A binder at this site has to cover exposed leucine, isoleucine and proline side chains while also accommodating the acidic residues and backbone polar groups among them. Burying hydrocarbon is generally favorable, but stripping water from a polar group is costly unless it finds a new partner. The target is an aldehyde dehydrogenase family protein from Marinobacterium, and the binder is a 119-residue nanobody. All structures and binding outcomes here are computed predictions, not experimental observations.

Target sequence: MHTTVTLDIQATAIWEAWNRRGFADRCQLLGPILEQLPAHAEAAATVRLAKQLLQDAAALEPVIALPGPTGESNELYLTGRGVVLVLGNEQSTHSLITCQLLAALACGNAVALHWPEQAEWSSALVDACHQSGVPKGALVLSEATSSKDLLQTPDLRLVISSGTPEHIIALNRTLAAQDGVLIQLVAETDTTNCPQLVSPDFLLRLVTEKTRTINTTAVGGNATLLELGSSAV

Starting nanobody: DVQLVESGGGLVQAGGSLRLSCAASGFTYPSLLDYWGRQAPGKGREWVSGIGFDGSTKAYAKSVKGRFTISRDNAKNTLYLQMNNLKPEDTALYYCARVTYRGVRKEYWGQGTQVTVSS

The predicted pose of the binder on its target:
């Protein structure tokens, strides 16, 4: 008997609401979790790393102006990718999993955590996130018996994992062979130094870019924006 | 020791074409946006075109849309602006800029390359 994560995390409205809160608001909500992490040997280092990741994520919120026609504001902004799976294994550390999970949430993703080797610790982490206000549909602890079933999750956009190079190569092949939307892999093969986690690019792998156009003509942007929203179908 | 160095400017007749290049060096943080701007004599700076961090977003000022094309070669760390059907009003100092990010957003500018379009 097994359970999949798909039923709990497929609520598109919950993911979109979490994503729309913005980076700064999500990071403010996630920050207090650092005082309530489940016990582990390297908790002080985890707090330092996670605090830095949250600060960096919060600073991703400002939009970037783009050129456009007179009377319009064109903006580049960053959003979450959608549904993210964080996979733990025997080589994963509490520090690594905590940082990967919190970074993915801060970036506006809905997250499923699968780490059966540390089930009780993982449950405590997920509970701490929910107690801090992370919606139940934005973070789910997997009850699946194997990670293979989770790779079939509809709307999965990103897998964050760790393991030997051989494990990561095999996982990447499995993801590439699946029908449907391309699923990205962010992986650590050196769980001691975590070169991916500390890379300047790490958070950018957890987001995608989007554009929007806001009409700013003569009656003020607020009135014009409301008119555009009223006539949308 | 970060640098942005423009090249490819010059004198061209109306209707002609030029390709500007911007060589980037010394950057250790990812780029959120690369863009071209220009400044004509007696006028303020004007946005011309921008390209997002993964290259999927490209944007153009109304005055150049359809005539100018922005692109980037990540292997060469070089930003390009292909300018076709040039007009006298395109005469300006063209500069590239990069917005980088890690914890703090920072903007870097090149010195510019002159484009002069004669009638």
């Amino acid at each position: 008997m097994h359970t999949t994560v798909t039923l709990d995390i497929q609520a598109t409205a919950i993911w979109e609401a979490w994503n729309r809160r913005g980076f700064a608001d999500r990071c403010q909500l996630l920050g207090p979790i650092l005082e309530q992490l489940p016990a582990h040997a390297e908790a002080a280092a985890t707090v330092r790393l996670a605090k830095q990741l949250l600060q960096d994520a919060a600073a991703l919120e400002p939009v970037i102006a783009l050129p456009g026609p007179t009377g319009e504001s064109n903006e580049l902004y960053l959003t979450g990718r959608g549904v993210v799976l964080v996979l733990g294994n025997e080589q994963s550390t509490h520090s690594l999993i905590t940082c990967q999970l919190l970074a993915a949430l801060a970036c506006g993703n809905a997250v499923a955590l699968h780490w059966p080797e540390q089930a009780e610790w993982s449950s405590a982490l997920v509970d701490a996130c929910h107690q801090s206000g992370v919606p139940k549909g934005a973070l789910v602890l997997s009850e699946a018996t194997s990670s293979k079933d989770l790779l079939q999750t509809p709307d999965l956009r990103l897998v964050i994992s760790s393991g030997t190079p051989e494990h990561i190569i095999a996982l990447n092949r499995t993801l590439a062979a699946q029908d449907g939307v391309l699923i990205q892999l962010v992986a650590e093969t050196d769980t001691t130094n975590c070169p991916q986690l500390v890379s300047p690019d790490f958070l950018l792998r957890l987001v995608t870019e989007k554009t929007r156009t806001i009409n700013t003509t003569a009656v003020g942007g607020n009135a014009t924006l409301l008119e555009l929203g009223s006539s949308a179908v | 020791d970060v640098q942005l160095v423009e090249s490819g400017g010059g004198l061209v007749q109306a209707g002609g074409s030029l390709r500007l290049s911007c060589a980037a060096s010394g950057f250790t943080y990812p780029s959120l946006l690369d863009y071209w701007g220009r400044q004509a004599p007696g006028k303020g700076r004007e946005w011309v075109s921008g390209i997002g961090f993964d290259g999927s977003t490209k944007a153009y000022a109304k005055s150049v849309k359809g005539r100018f094309t922005i692109s980037r070669d990540n292997a060469k760390n070089t930003l390009y602006l292909q300018m076709n059907n040039l007009k006298p009003e395109d005469t300006a100092l063209y500069y590239c800029a990069r917005v980088t990010y890690r914890g703090v957003r920072k903007e870097y500018w090149g010195q510019g390359t002159q484009v002069t379009v004669s009638s």

Numbering runs sequentially along each chain, without an antibody scheme. Each variant is made from the best design so far, called the parent, and every change is in the binder.

Introducing F53N is predicted to lower binding sharply. In the parent, this CDR2 phenylalanine lies against the target's L78, L204, T208 and E209, and its backbone hydrogen-bonds to E209. The variant has no reliable pose, so the reason is an inference: a small polar amide probably cannot replace the ring's packing in these surroundings. F53 stays.

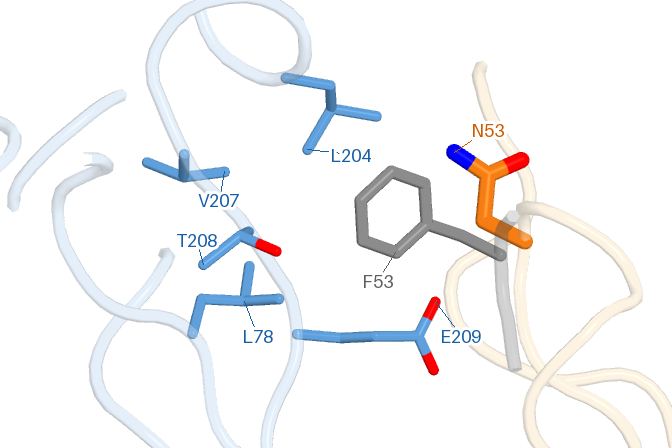
F53N overlaid on the parent's pose, with the old side chain gray, the new one orange, and target residues L78, L204, V207, T208 and E209 blue. These views use one predicted model apiece and draw its polar contacts as dashes; the text follows the consensus of the predictions, so the two can differ.

According to the prediction, L33V makes the binder better at holding the target. Both side chains at this CDR1 position touch the target's I64. The gain appears nearby, where the binder's Y35 now hydrogen-bonds to the backbone of target A65 and rests against P67. The shorter valine may let this face settle closer. L33V is carried forward.

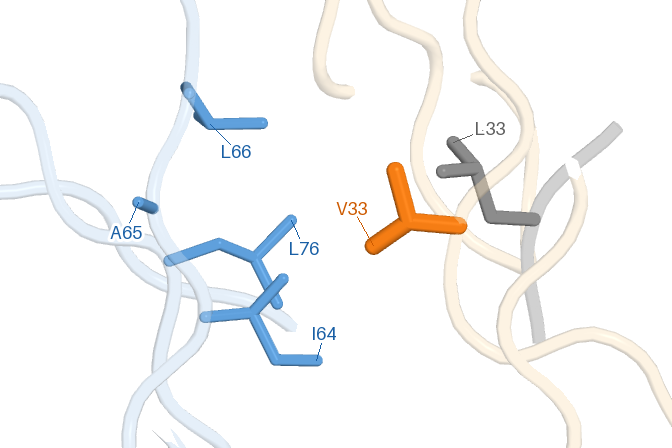
L33V beside target residues I64, A65, L66 and L76.

Against this new parent, F53N again comes out far worse in the model. The ring here contacts the target's L78, L204, V207 and E209, and the asparagine variant cannot be placed with confidence. The CDR1 improvement apparently does not cover the loss, and the parent stands.

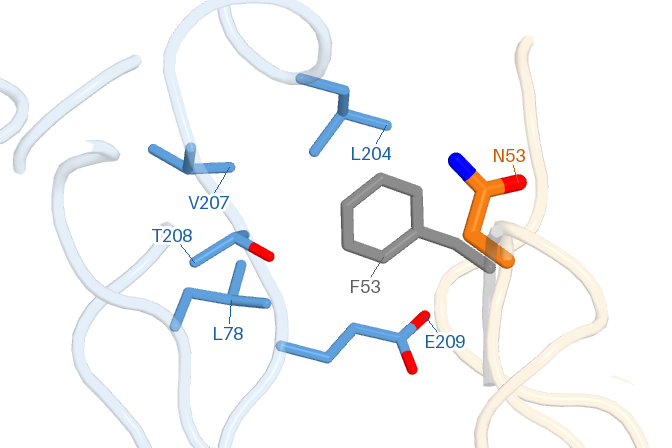
F53N overlaid on the parent's pose, near target L78, L204, V207 and E209.

Introducing R105K is expected to leave binding about the same. This CDR3 arginine hydrogen-bonds to the backbone of target P62 and V63 and lies against P62 and I64. Lysine retains only the I64 contact, which suggests that those hydrogen bonds are dispensable when a long, positive side chain remains. With no clear gain, R105 stays.

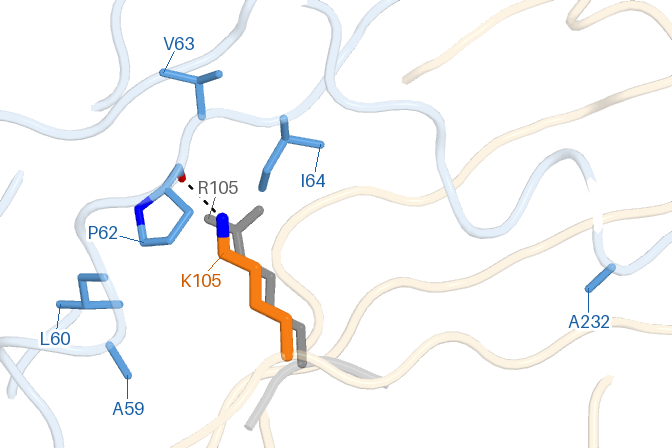
R105K with target L60, P62, V63 and I64.

The prediction has R105L making the binder much worse at holding the target. Arginine's contacts with target P62, V63 and I64 give way to an uncertain pose. Leucine is shorter, branched and uncharged, and since lysine is tolerated, the likely loss is reach or a positive tip near the backbone carbonyls. The change is dropped.

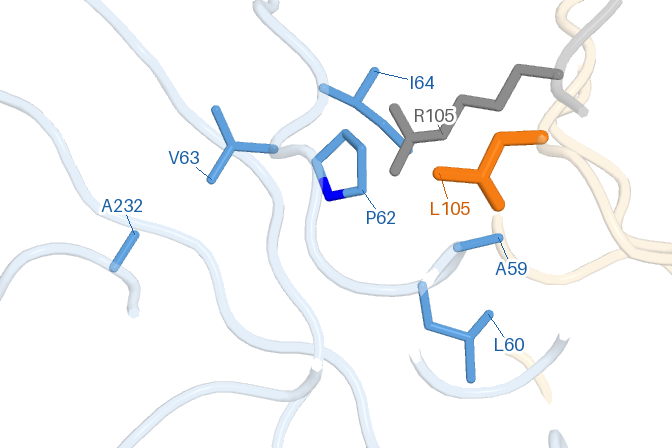
R105L with target L60, P62, V63 and I64.

Compared with the parent, R105W is also predicted to be far worse. Tryptophan offers plenty of surface for the target's P62 and I64, yet no dependable binding arrangement emerges. A rigid, neutral ring seems a poor substitute for a flexible cation along this loop, so arginine remains.

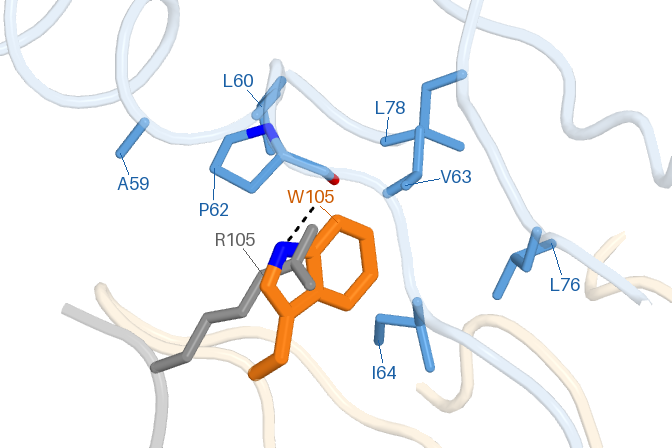
R105W near target P62, V63, I64, L76 and L78.

Introducing T57E is predicted to weaken binding greatly. In CDR2, T57 touches the target's L76 and T211 and hydrogen-bonds to E209 through both backbone and side chain. The variant has no trustworthy pose, plausibly because it replaces a hydroxyl that partners E209 with a carboxylate that repels it. T57 is kept.

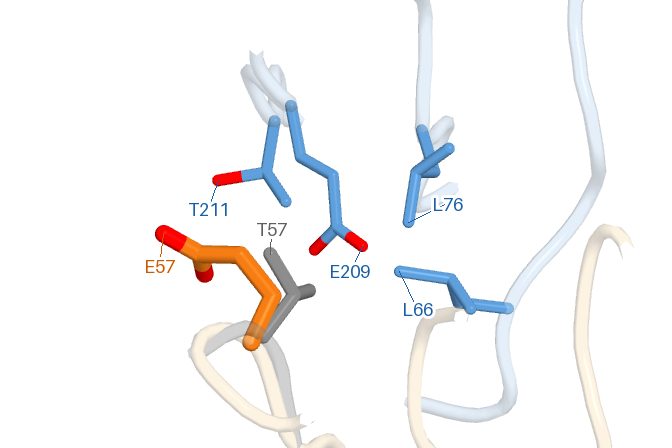
T57E overlaid on the parent's pose, with target L66, L76, E209 and T211.

According to the model, Y101A leaves the binder about as good at holding the target as before. The CDR3 tyrosine contacts target D56 and L60 and hydrogen-bonds to the D56 backbone, whereas alanine only grazes A59 and L60. The binder's Y35 and W47 also lose contact with target L228, and its R105 loses the bond to V63. The contacts do not explain why this costs so little. The parent is retained.

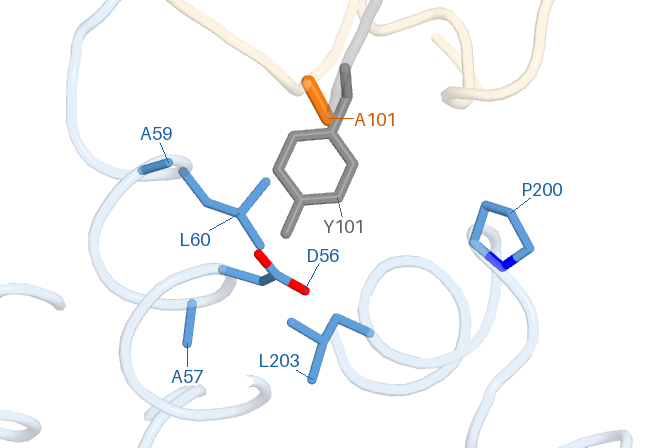
Y101A beside target D56, A59, L60 and P200.

Relative to the parent, L32W+E107H is computed to be far worse. L32 in CDR1 sits against the target's I64 and L204, while E107 in CDR3 only brushes L228, G229 and S230. The variant cannot be positioned reliably. Crowding by tryptophan is a reasonable guess, but neither change is tested alone, so the blame cannot be assigned. Both are discarded.

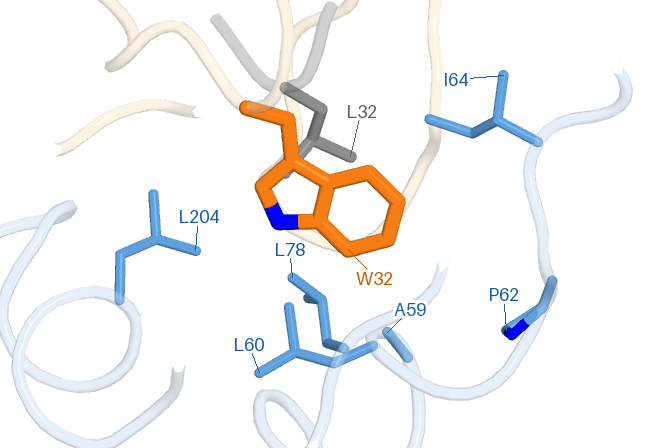
L32W among target L60, P62, I64, L78 and L204.

Introducing G52L is expected to cut binding severely. This CDR2 glycine is just within reach of target L76 and E209, and with leucine there is no convincing pose. Light contact need not mean spare room: a side chain here may collide with the target or distort the loop that meets E209. Glycine stays.

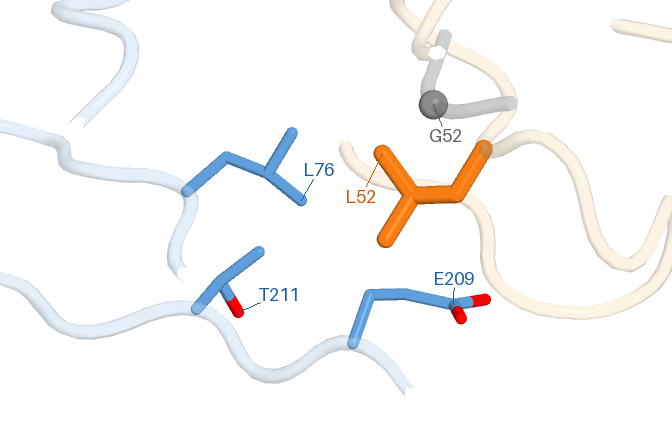
G52L with target L76, E209 and T211.

By the prediction, E107I improves the binder's hold on the target. Glutamate skims target L228, G229 and S230, while isoleucine makes no persistent target contact. The binder's W47 also loses target L228, and its R105 loses the hydrogen bond to V63. These contacts do not account for the gain, though removing a negative charge might help near an acidic site. E107I joins L33V in the parent.

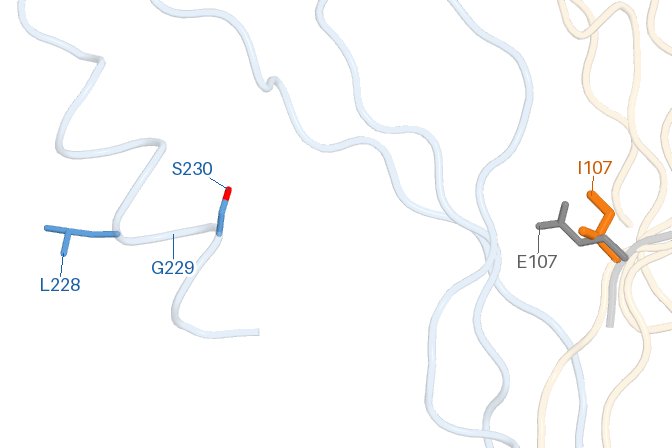
E107I with target L228, G229 and S230.

Set against the updated parent, F53N is once more predicted to be far worse. Phenylalanine covers target L78, L204, V207, T208 and E209, and the variant again lacks a credible pose. Asparagine by itself seems to offer too little in exchange for that packing, so it is not adopted.

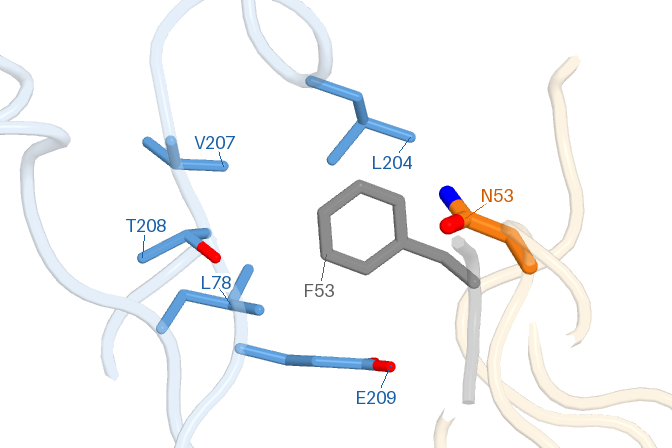
F53N overlaid on the parent's pose, beside target L78, L204, V207, T208 and E209.

Introducing F53R+Y101F lowers predicted binding steeply. The first change removes the ring from the patch around target L78 and L204. The second removes the hydroxyl from Y101, which in this parent hydrogen-bonds to the backbone of target P200 and touches L60 and L204. No clear pose results. Since Y101A was tolerated earlier, putting a charge on the nonpolar patch is the likelier problem, although the pair does not isolate it. Neither change is kept.

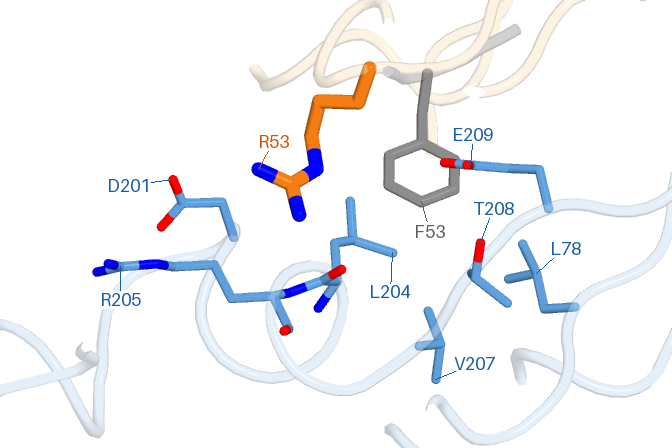
F53R near target L78, D201, L204, R205 and E209.

In the model, V33M makes the binder much poorer at holding the target. Valine rests on target I64, whereas the methionine variant cannot be confidently placed. With valine also ahead of leucine, this position appears to suit a compact side chain, perhaps because longer ones hold the surfaces apart. V33 remains.

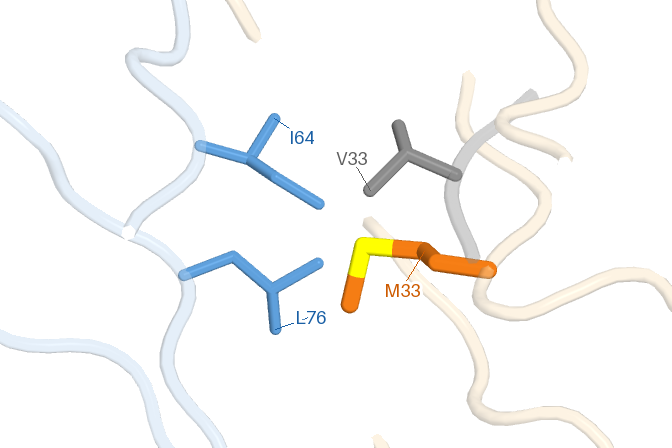
V33M beside target I64 and L76.

Compared with the parent, F53N+D54S is predicted to bind better. N53 gives up the ring's packing but keeps the backbone hydrogen bond to target E209. Next door in CDR2, D54 held a negative charge close to E209, while S54 hydrogen-bonds to it through both backbone and side chain. The binder's T57 loses some packing, against target E209 and T211.

Because F53N alone fares so badly on this same parent, D54S is what makes the difference. Replacing repulsion with hydrogen bonds plausibly secures the loop without the ring. D54S is not tested alone, so whether asparagine beats phenylalanine beside it is unknown. Both changes are carried forward.

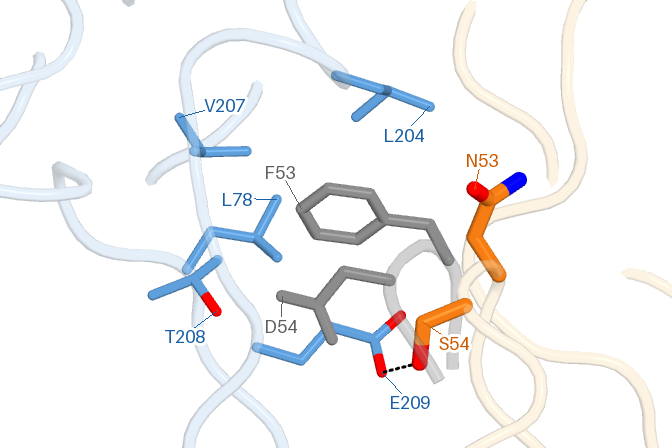
F53N+D54S with target L78, L204, V207, T208 and E209.

The best design overall is L33V+F53N+D54S+E107I. It is predicted to bind far better than the starting nanobody, with moderate confidence in the modelled interface.

Final sequence: DVQLVESGGGLVQAGGSLRLSCAASGFTYPSLVDYWGRQAPGKGREWVSGIGNSGSTKAYAKSVKGRFTISRDNAKNTLYLQMNNLKPEDTALYYCARVTYRGVRKIYWGQGTQVTVSS

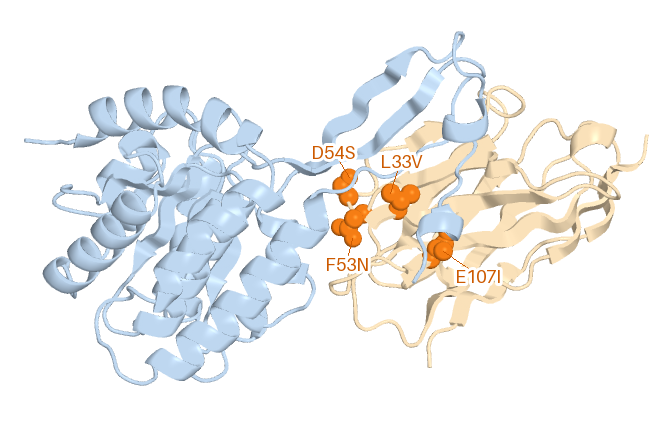
The final complex, with the target pale blue, the binder pale orange, and side chains that differ from the start as orange spheres.

For this target, the predictions favor neutral hydrogen-bonding partners around its E209, supplied by the binder's S54, T57 and the backbone of residue 53. They also favor closely fitted nonpolar contacts. The binder's L32 and a compact V33 meet target I64, and its P30 meets P200 and L204. Its Y35, W47 and A59 gather around target P67, with Y35 also bonding to the A65 backbone. Several of these positions are never varied, so their roles rest on the modelled contacts alone. In CDR3, position 105 does best with a long, flexible cation facing the target backbone around P62, position 101 tolerates alanine, and position 107 prefers isoleucine to glutamate despite making no lasting contact.

The predictions argue against acidic side chains near target E209, leucine at binder position 52, longer side chains at 33, and leucine or tryptophan at 105. They also favor keeping phenylalanine at 53 while aspartate remains at 54: asparagine works there only alongside serine, so those neighbors are best judged together.